Designing an antibody against a cyanobacterial acyl carrier protein

The target is an acyl carrier protein from Cyanophyceae, and the binder is an antibody Fv with heavy and light variable domains.

Target sequence: MSEQAKINETVQDIVLDCIQEVTTQGWGRIQIEQGAAANILAGGGYIDSLGLTSLLIAIEQDIEAELGFTMNLTSTITEITPSSTNPLATVGSLTDYIVDCIHNATVCGGV

Starting design: VH: EVQLVESGPSLVKPSQTLSLTCSVTGDSITRGRWNWIRKFPGNKLEFMGYIKRAGITAYKPSLKSRISITRDTSKNQYFLQLNSVTAEDTATYYCARLYIPSSDSERGKAYWGQGTSVTVSS VL: DIQMTQTTSSLSASLGDGITISCRASQDINNYLNWYQQKPDGTVKLLIYYASNLASGVPSRFSGSGSGTDYSLTISNLEQEDIATYFCQQDYSSPYTFGGGTKLEIK

Modelled complex:
Amino acid sequence: MSEQAKINETVQDIVLDCIQEVTTQGWGRIQIEQGAAANILAGGGYIDSLGLTSLLIAIEQDIEAELGFTMNLTSTITEITPSSTNPLATVGSLTDYIVDCIHNATVCGGV
Amino acid sequence: EVQLVESGPSLVKPSQTLSLTCSVTGDSITRGRWNWIRKFPGNKLEFMGYIKRAGITAYKPSLKSRISITRDTSKNQYFLQLNSVTAEDTATYYCARLYIPSSDSERGKAYWGQGTSVTVSS
Amino acid sequence: DIQMTQTTSSLSASLGDGITISCRASQDINNYLNWYQQKPDGTVKLLIYYASNLASGVPSRFSGSGSGTDYSLTISNLEQEDIATYFCQQDYSSPYTFGGGTKLEIK
């Protein structure tokens, strides 16, 4: 497995794990068994604002612990301009956004 | 193949701390969730808690005031401490990497230790 | 905590029979329901995950079904090696609670 593919797999597993932990509080319903296709804010997904903030913070912590990258998703994601790709639409779109942050540190407040 | 082995005392006196070690081979404990589960007399299982990456823990709320799960990644071991034990803590204790729905790479897999029997009595 | 109930604590069956073990959750768990097998020697094995998916290496005579609050494990064509205690477990919401277990004996 290439190093790029390993990074992508690791980021997706972190996102899914954080979603599972966050939904145990009962304020989100996300079908994590769908993997990358699982809806967060799109269609059939639901997560309230406290849950979303908690999710993004948990992901930041796990990315730093596992991969060594510091990022501020809570502030950078809220400033996304309208586009055809919403990073909070699905697990896949959030994973892609984070992987891009890893490769381009200026996007997500990384150092 | 991932293997987990529990070790520790088989007899603990009431009010003392129960301390158990899980030794893991075949994978690194820096990845995944590493659980403690116990089986009471009468065959009832109880999820106690886990430790995962970055040392993050989660505990069953009823145990939260008495339980601590820690790890030593250099030895590939994780630990259970249960404070202020009573006879009601008498059980077989398992360490386990349970199936979790959030792991695409480990889908359909789980690993348990064989368990260690602990009796709490005077 | 989500309570998981297996009302049958033990049952006996003959080789070649089929059996069904029931598990009920105290709330909707959206198919986040697993089945574990504990053999008499103490070894534990995952059988079914997400209500109906067969785990790695598990024979097709095992199957899972159900939704919402009601779930079942079916074992067809019973074999001697199926002597075990069977536990359901929800992984929808922490703490990830277990059912009380159903002990299967082959007569």
């Amino acid at each position: 497995m290439s190093e790029q593919a390993k990074i992508n797999e690791t980021v997706q597993d972190i996102v899914l794990d954080c979603i599972q932990e966050v939904t145990t509080q009962g304020w989100g319903r996300i079908q994590i068994e769908q993997g990358a296709a699982a809806n967060i804010l799109a269609g059939g997904g639901y997560i309230d604002s406290l849950g979303l903030t908690s999710l993004l913070i948990a992901i930041e912590q796990d990315i730093e612990a596992e991969l060594g990258f510091t990022m501020n998703l809570t502030s950078t994601i809220t400033e996304i301009t309208p586009s055809s790709t919403n990073p909070l639409a699905t697990v896949g779109s959030l994973t892609d956004y984070i992987v891009d942050c890893i490769h381009n540190a200026t996007v997500c407040g990384g150092v | 193949e991932v293997q987990l082995v529990e070790s520790g005392p088989s007899l603990v006196k009431p009010s003392q701390t129960l301390s158990l070690t899980c030794s893991v081979t075949g994978d690194s404990i820096t990845r995944g969730r590493w659980n403690w589960i116990r089986k009471f007399p009468g065959n009832k299982l109880e999820f106690m808690g886990y430790i995962k990456r970055a040392g993050i823990t989660a505990y069953k709320p009823s145990l939260k005031s008495r339980i601590s799960i820690t790890r030593d990644t250099s030895k590939n071991q994780y630990f259970l401490q249960l404070n202020s034990v009573t006879a009601e803590d008498t059980a077989t204790y398992y360490c386990a990497r349970l199936y979790i729905p959030s792991s695409d790479s480990e889908r359909g897999k789980a690993y348990w230790g064989q368990g260690t029997s602990v009796t709490v009595s005077s | 905590d989500i309570q998981m109930t297996q009302t049958t604590s033990s049952l006996s069956a003959s080789l070649g029979d089929g059996i069904t073990i029931s598990c009920r959750a105290s709330q909707d768990i959206n198919n986040y329901l697993n089945w574990y097998q504990q053999k008499p020697d103490g070894t534990v094995k995952l059988l079914i995950y997400y209500a109906s998916n067969l785990a790695s290496g598990v024979p097709s005579r095992f199957s899972g079904s159900g939704s919402g609050t009601d779930y079942s494990l079916t074992i067809s064509n019973l074999e001697q090696e199926d002597i075990a205690t069977y536990f359901c477990q929800q992984d929808y919401s922490s703490p990830y609670t277990f059912g009380g277990g159903t002990k299967l004996e082959i007569k």

The site is mostly helical. It mixes acidic target residues, including Asp13, Asp17, Glu21, Glu33, Asp62 and Glu66, with polar Gln20 and Thr24 and nonpolar Ile14 and Ile32. Numbering runs sequentially along each chain, and binder residues are marked heavy or light.

All structures and outcomes here are computed predictions, plausible but untested by experiment. Each candidate is built from, and compared with, the best design so far, called the reference.

1. Q: What does heavy R33F do in CDR-H1? A: It is predicted to be very damaging. Heavy Arg33 forms salt bridges with target Asp17 and Glu21 and a hydrogen bond to Gln20. A phenyl ring can supply neither kind of bond, which may explain why, in this background, the candidate has no reliable placement.

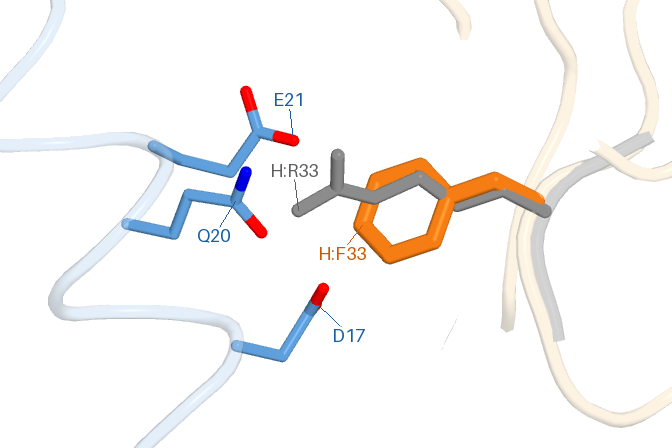
Heavy R33F beside target Asp17, Gln20 and Glu21, with the old side chain gray, the new one orange and target residues blue. Each close-up shows one of several predicted models, with close polar atoms joined by dashes; the discussion ignores those that don't recur across predictions.

2. Q: How does a larger ring, heavy Y50W, fare in CDR-H2? A: The modelled interface deteriorates sharply. Heavy Tyr50 hydrogen-bonds to target Glu21, whereas the candidate's position is uncertain. Tryptophan lacks the hydroxyl and may be too bulky here.

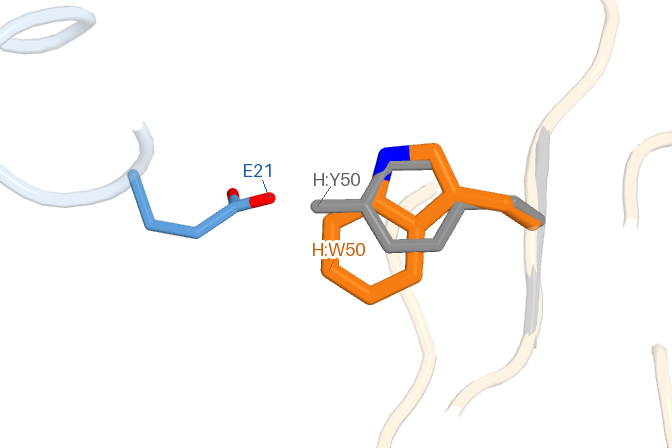
Heavy Y50W beside target Glu21.

3. Q: What if heavy R53Y is paired with light D91L? A: The pair is far inferior by the score. Heavy Arg53 bridges to target Asp17 and Asp62 and rests against Ile14, while the backbone of light Asp91 bonds to target Gln20. No dependable complex emerges. Lost positive charge is a plausible cause, but neither swap is isolated.

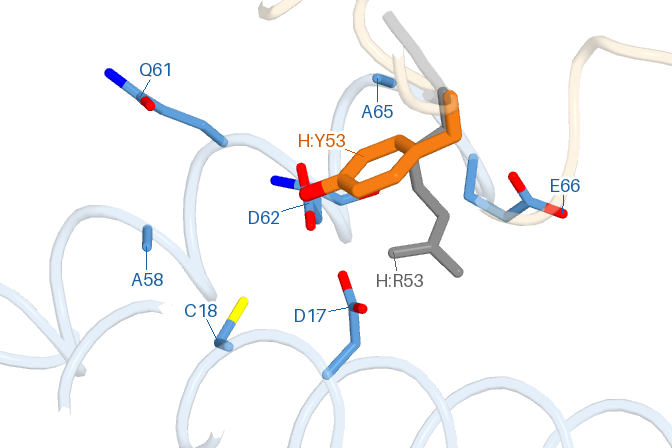
Heavy R53Y near target Asp17, Asp62 and Glu66.

4. Q: What follows from heavy I56K in CDR-H2? A: It is predicted to be advantageous and becomes the reference. Heavy Ile56 only grazes target Asp62, whereas lysine forms salt bridges with Asp62 and Glu21. Other links to those acids, from heavy Arg33, Tyr50 and Arg53, are lost, yet a flexible cation apparently suits this spot better than a hydrocarbon.

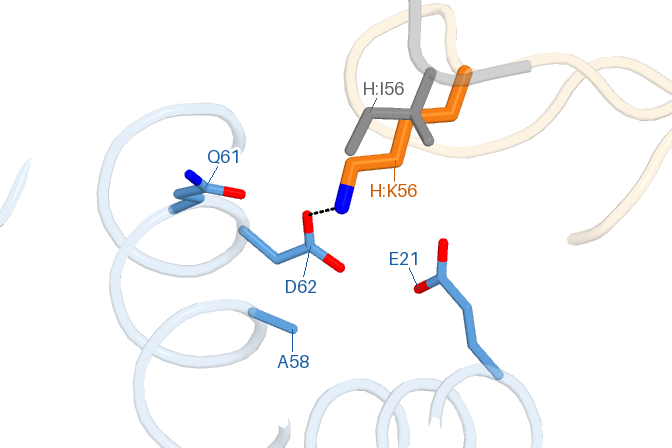
Heavy I56K near target Glu21, Gln61 and Asp62.

5. Q: How does CDR-H3 respond to heavy D104Y? A: The modelled interface deteriorates greatly. Heavy Asp104 hydrogen-bonds to target Gln12 and, through its backbone, to Asp13. With tyrosine the binder cannot be placed reliably, perhaps because the ring disturbs the loop's shape.

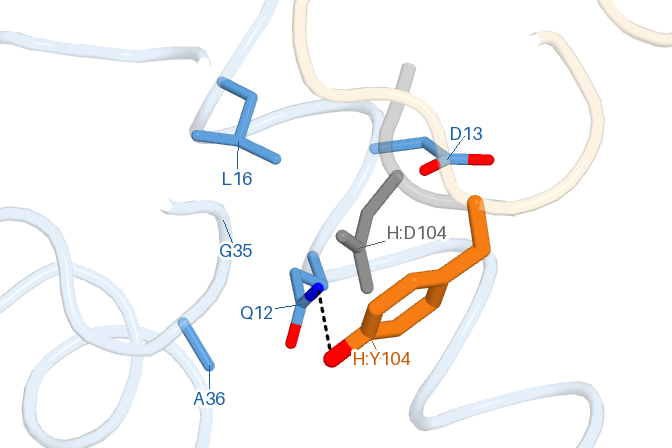
Heavy D104Y near target Gln12, Asp13 and Leu16.

6. Q: What about light S94L in CDR-L3? A: This candidate is superior by the score and is carried forward. Light Ser94 has no steady partner, while leucine lies against target Thr24. The longer nonpolar side chain probably covers threonine's methyl group. Elsewhere, heavy Lys52 gains a salt bridge to target Asp62, although CDR-H3 gives up some contacts.

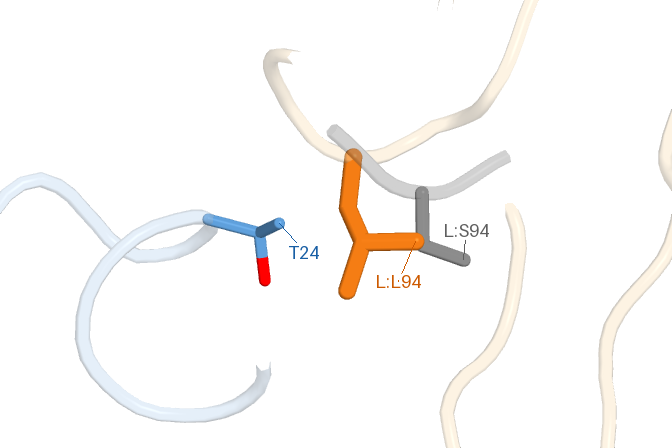
Light S94L beside target Thr24.

7. Q: What comes of combining heavy S103Y and heavy R107K? A: Together they are predicted to be damaging. Heavy Ser103 hydrogen-bonds to target Glu9 and Asp13, but tyrosine merely leans on Asp13. Heavy Lys107 keeps arginine's bond to the backbone of target Glu33. Suspicion therefore falls on losing serine's bonds, though the swaps are not separated.

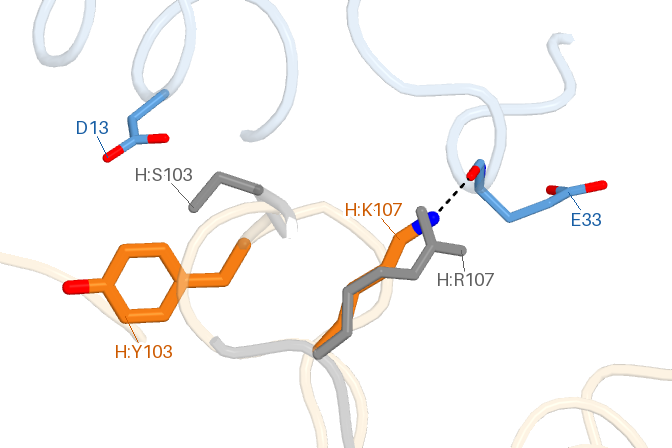
Heavy S103Y and R107K with target Asp13 and Glu33.

8. Q: What happens with heavy K56D plus light D91E? A: The result is far inferior by the score. Heavy Lys56 bonds to target Gln61 and pairs with Asp62, while light Asp91 now scarcely reaches the target. The new arrangement is uncertain. Aspartate would plausibly repel target Asp62, but the light swap may contribute too.

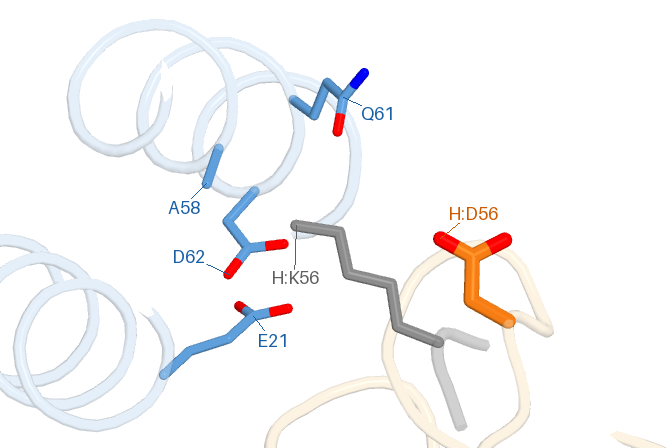
Heavy K56D near target Glu21, Gln61 and Asp62.

9. Q: What does removing a methyl group through heavy A54G do? A: It is predicted to be highly damaging. Heavy Ala54 brushes target Asp62 and Ala65, and glycine makes no lasting contact. These contacts do not explain so large an effect; added flexibility in CDR-H2 is one possibility.

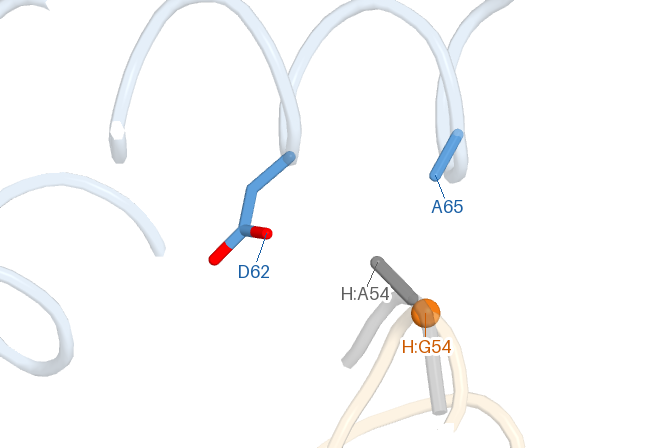
Heavy A54G beside target Asp62 and Ala65.

10. Q: How do heavy R53K and light S93N fare together? A: The modelled interface deteriorates severely. Heavy Arg53 lies against target Ile14 and Asp62 and bridges to Glu66, whereas light Ser93 only skims target Thr24. The candidate finds no convincing orientation. Lysine keeps the charge, so arginine's reach and flat tip may matter, unless the light swap is responsible.

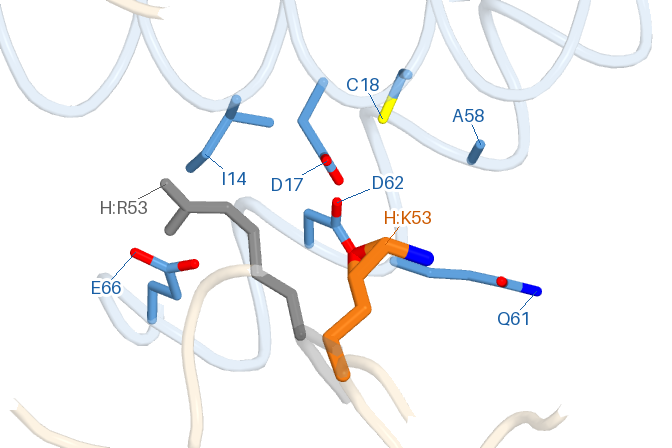
Heavy R53K near target Ile14, Asp62 and Glu66.

11. Q: What do the leucine swaps heavy S102L and light D91L bring? A: They are predicted to be very damaging. Both original residues make only glancing contact. In the candidate the binder sits differently, with backbone hydrogen bonds from heavy Leu102 to target Ser54 and from light Leu91 to target Gln61. The original arrangement may not accommodate one or both leucines.

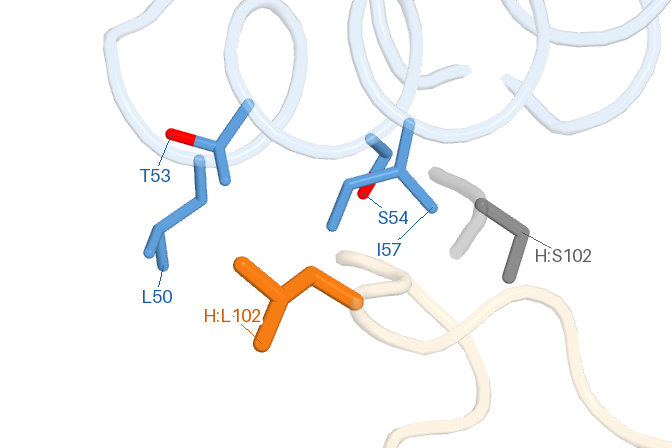
Heavy S102L near target Leu50, Thr53, Ser54 and Ile57, with the old binder laid onto the new pose.

12. Q: What do the arginine swaps heavy K52R and heavy I100R bring? A: The modelled interface improves, and both enter the reference. Heavy Ile100 hardly meets target Gln20, whereas arginine pairs with Asp13 and lies along Asp17. Heavy Arg52 retains lysine's salt bridges to target Asp17 and Asp62, while its link to Glu21 becomes a packing contact. Better charge matching is the likely reason, though neither swap can take sole credit.

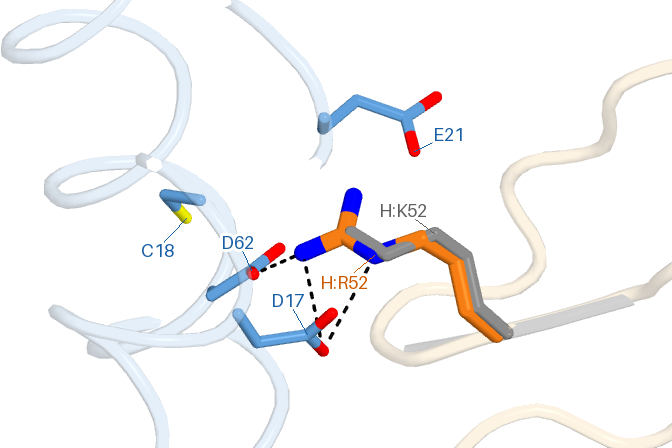
Heavy K52R near target Asp17, Glu21 and Asp62.

13. Q: What if heavy R33E accompanies light L94F? A: The candidate is inferior by the score. Heavy Arg33 bridges to target Asp17 and Glu21, but glutamate puts a like charge beside Glu21. Light Phe94 preserves leucine's contacts with target Thr24 and also reaches Gln25. Repulsion seems the likelier cause, although neither swap is tested alone.

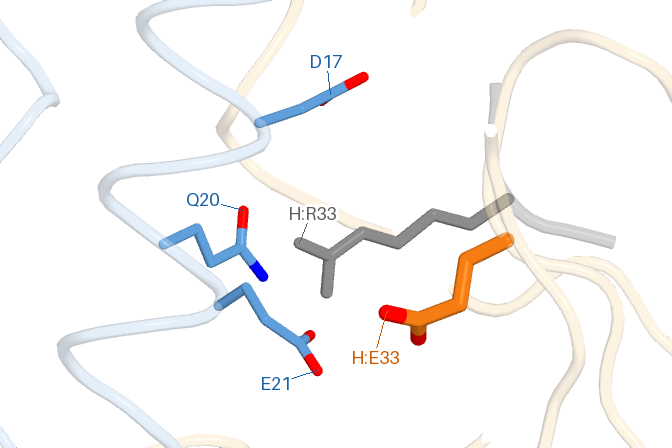
Heavy R33E beside target Asp17, Gln20 and Glu21.

14. Q: How does heavy P101R affect the design? A: It is predicted to be tolerated, scoring about the same, so the reference stays. Heavy Pro101 sits against target Ile32 and Glu33. Arginine does likewise, bonds to their backbone and reaches Leu16. Losing proline's rigidity may offset these additions.

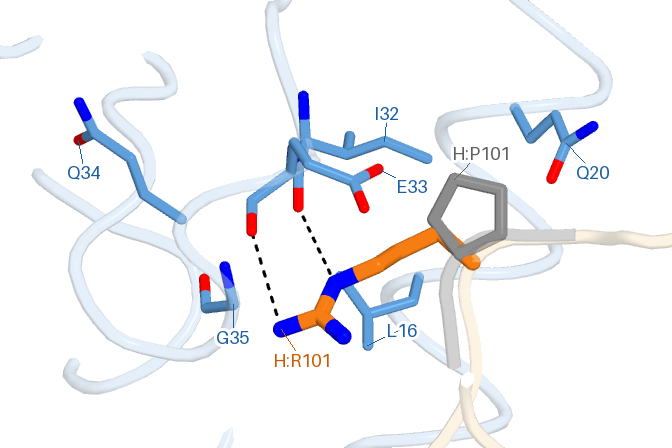
Heavy P101R near target Leu16, Ile32 and Glu33.

15. Q: What is the effect of heavy R53Q? A: By the score, it is far inferior. Heavy Arg53 now forms salt bridges with target Asp13, Asp17 and Glu66 and presses against Ile14 and Asp62. Neutral, shorter glutamine keeps only the Asp62 contact. This isolated swap suggests that arginine's charge and reach anchor the loop.

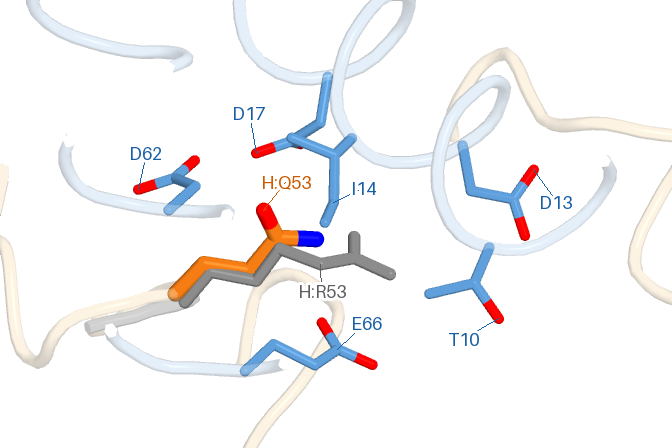
Heavy R53Q near target Asp13, Ile14, Asp17, Asp62 and Glu66.

16. Q: Where does heavy R100T lead? A: The modelled interface deteriorates. Arginine's salt bridge to target Asp13 and contact with Asp17 give way to threonine touching Gln20. Heavy Arg53 also loses its bridges to those aspartates, so heavy Arg100 probably supports a shared charge network.

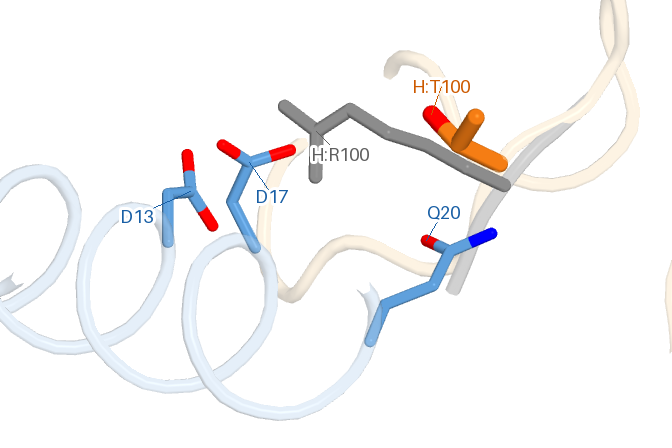
Heavy R100T near target Asp13, Asp17 and Gln20.

17. Q: How does heavy R33F fare alongside light Y32R? A: The pair is predicted to be advantageous and gives the new reference. Heavy Phe33 trades arginine's salt bridges for packing against target Asp17 and Gln20. Light Arg32 replaces tyrosine's bond to the backbone of target Ile30 with a salt bridge to Glu33. Why this differs from candidate 1 is unsettled, since both partner swap and background differ. The added cations may make heavy Arg33 dispensable, as heavy Arg100 now bridges to target Asp17.

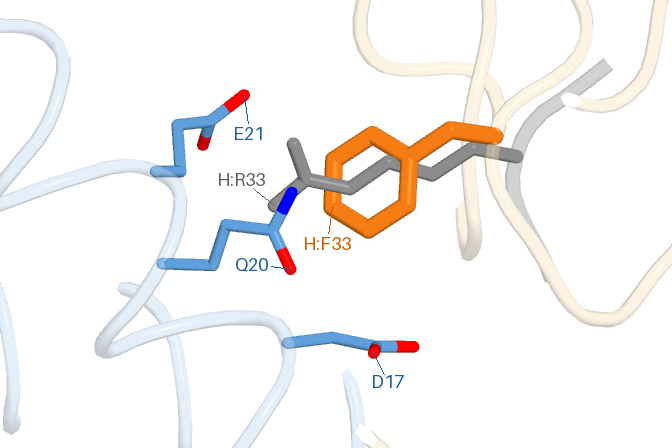
Heavy R33F beside target Asp17, Gln20 and Glu21.

18. Q: What does heavy P101Y change? A: The candidate is about level by the score, and proline stays. Tyrosine preserves the packing against target Ile32 and Glu33 and adds contact with Gln20. However, light Arg32 loses its salt bridge to target Glu33, so gains and losses may cancel.

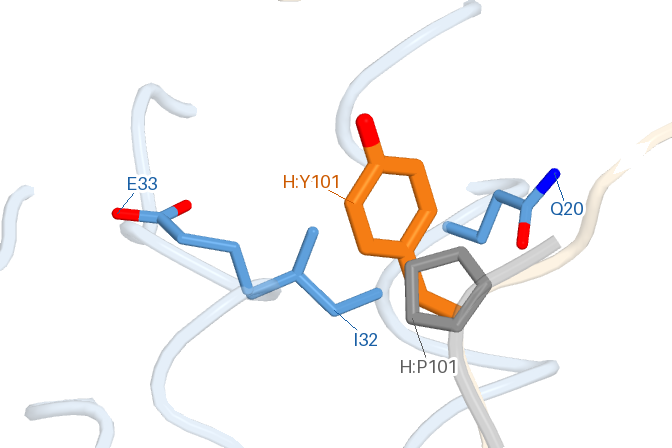
Heavy P101Y near target Gln20, Ile32 and Glu33.

The best design is candidate 17, far superior to the start by the score and with a confidently modelled interface. It carries heavy R33F, K52R, I56K and I100R, with light Y32R and S94L.

Final design: VH: EVQLVESGPSLVKPSQTLSLTCSVTGDSITRGFWNWIRKFPGNKLEFMGYIRRAGKTAYKPSLKSRISITRDTSKNQYFLQLNSVTAEDTATYYCARLYRPSSDSERGKAYWGQGTSVTVSS VL: DIQMTQTTSSLSASLGDGITISCRASQDINNRLNWYQQKPDGTVKLLIYYASNLASGVPSRFSGSGSGTDYSLTISNLEQEDIATYFCQQDYSLPYTFGGGTKLEIK

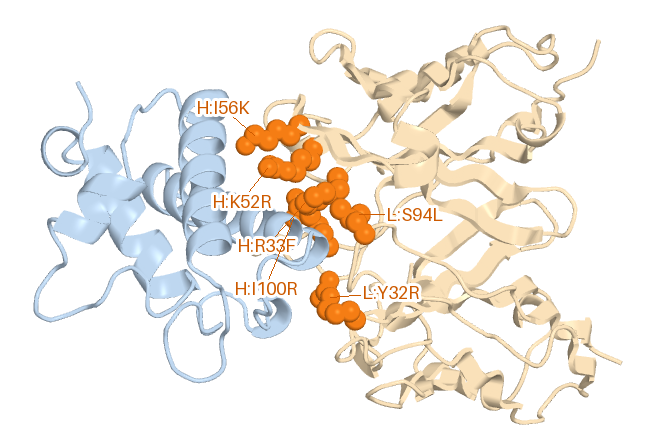
The whole final complex, with the target pale blue, the binder pale orange and side chains that differ from the start as orange spheres.

The predictions favor long, positively charged side chains facing this target's acids. Heavy Arg52 and Lys56 meet target Asp62, heavy Arg53 spans target Asp17 and Glu66, and heavy Arg100 also engages target Asp17. Heavy Arg107 and light Arg32 pair with target Glu33.

Around these charges, the predictions favor hydroxyl groups, with heavy Tyr50 bonding to target Glu21 and heavy Ser103 to target Asp13, and nonpolar packing from light Leu94 against target Thr24. Heavy position 101 accepts proline, arginine or tyrosine against target Ile32. Heavy position 33 suits arginine, with phenylalanine favored only in the more positively charged design that includes light Arg32.

The predictions disfavor replacing heavy Arg53, shortening heavy Arg100 to threonine, and introducing heavy Trp50, Gly54 or Tyr104. Acids at heavy positions 33 and 56 and changes to light Asp91 also look risky, though that evidence comes only from paired swaps. Added positive charge appears most useful where it can reach a target carboxylate.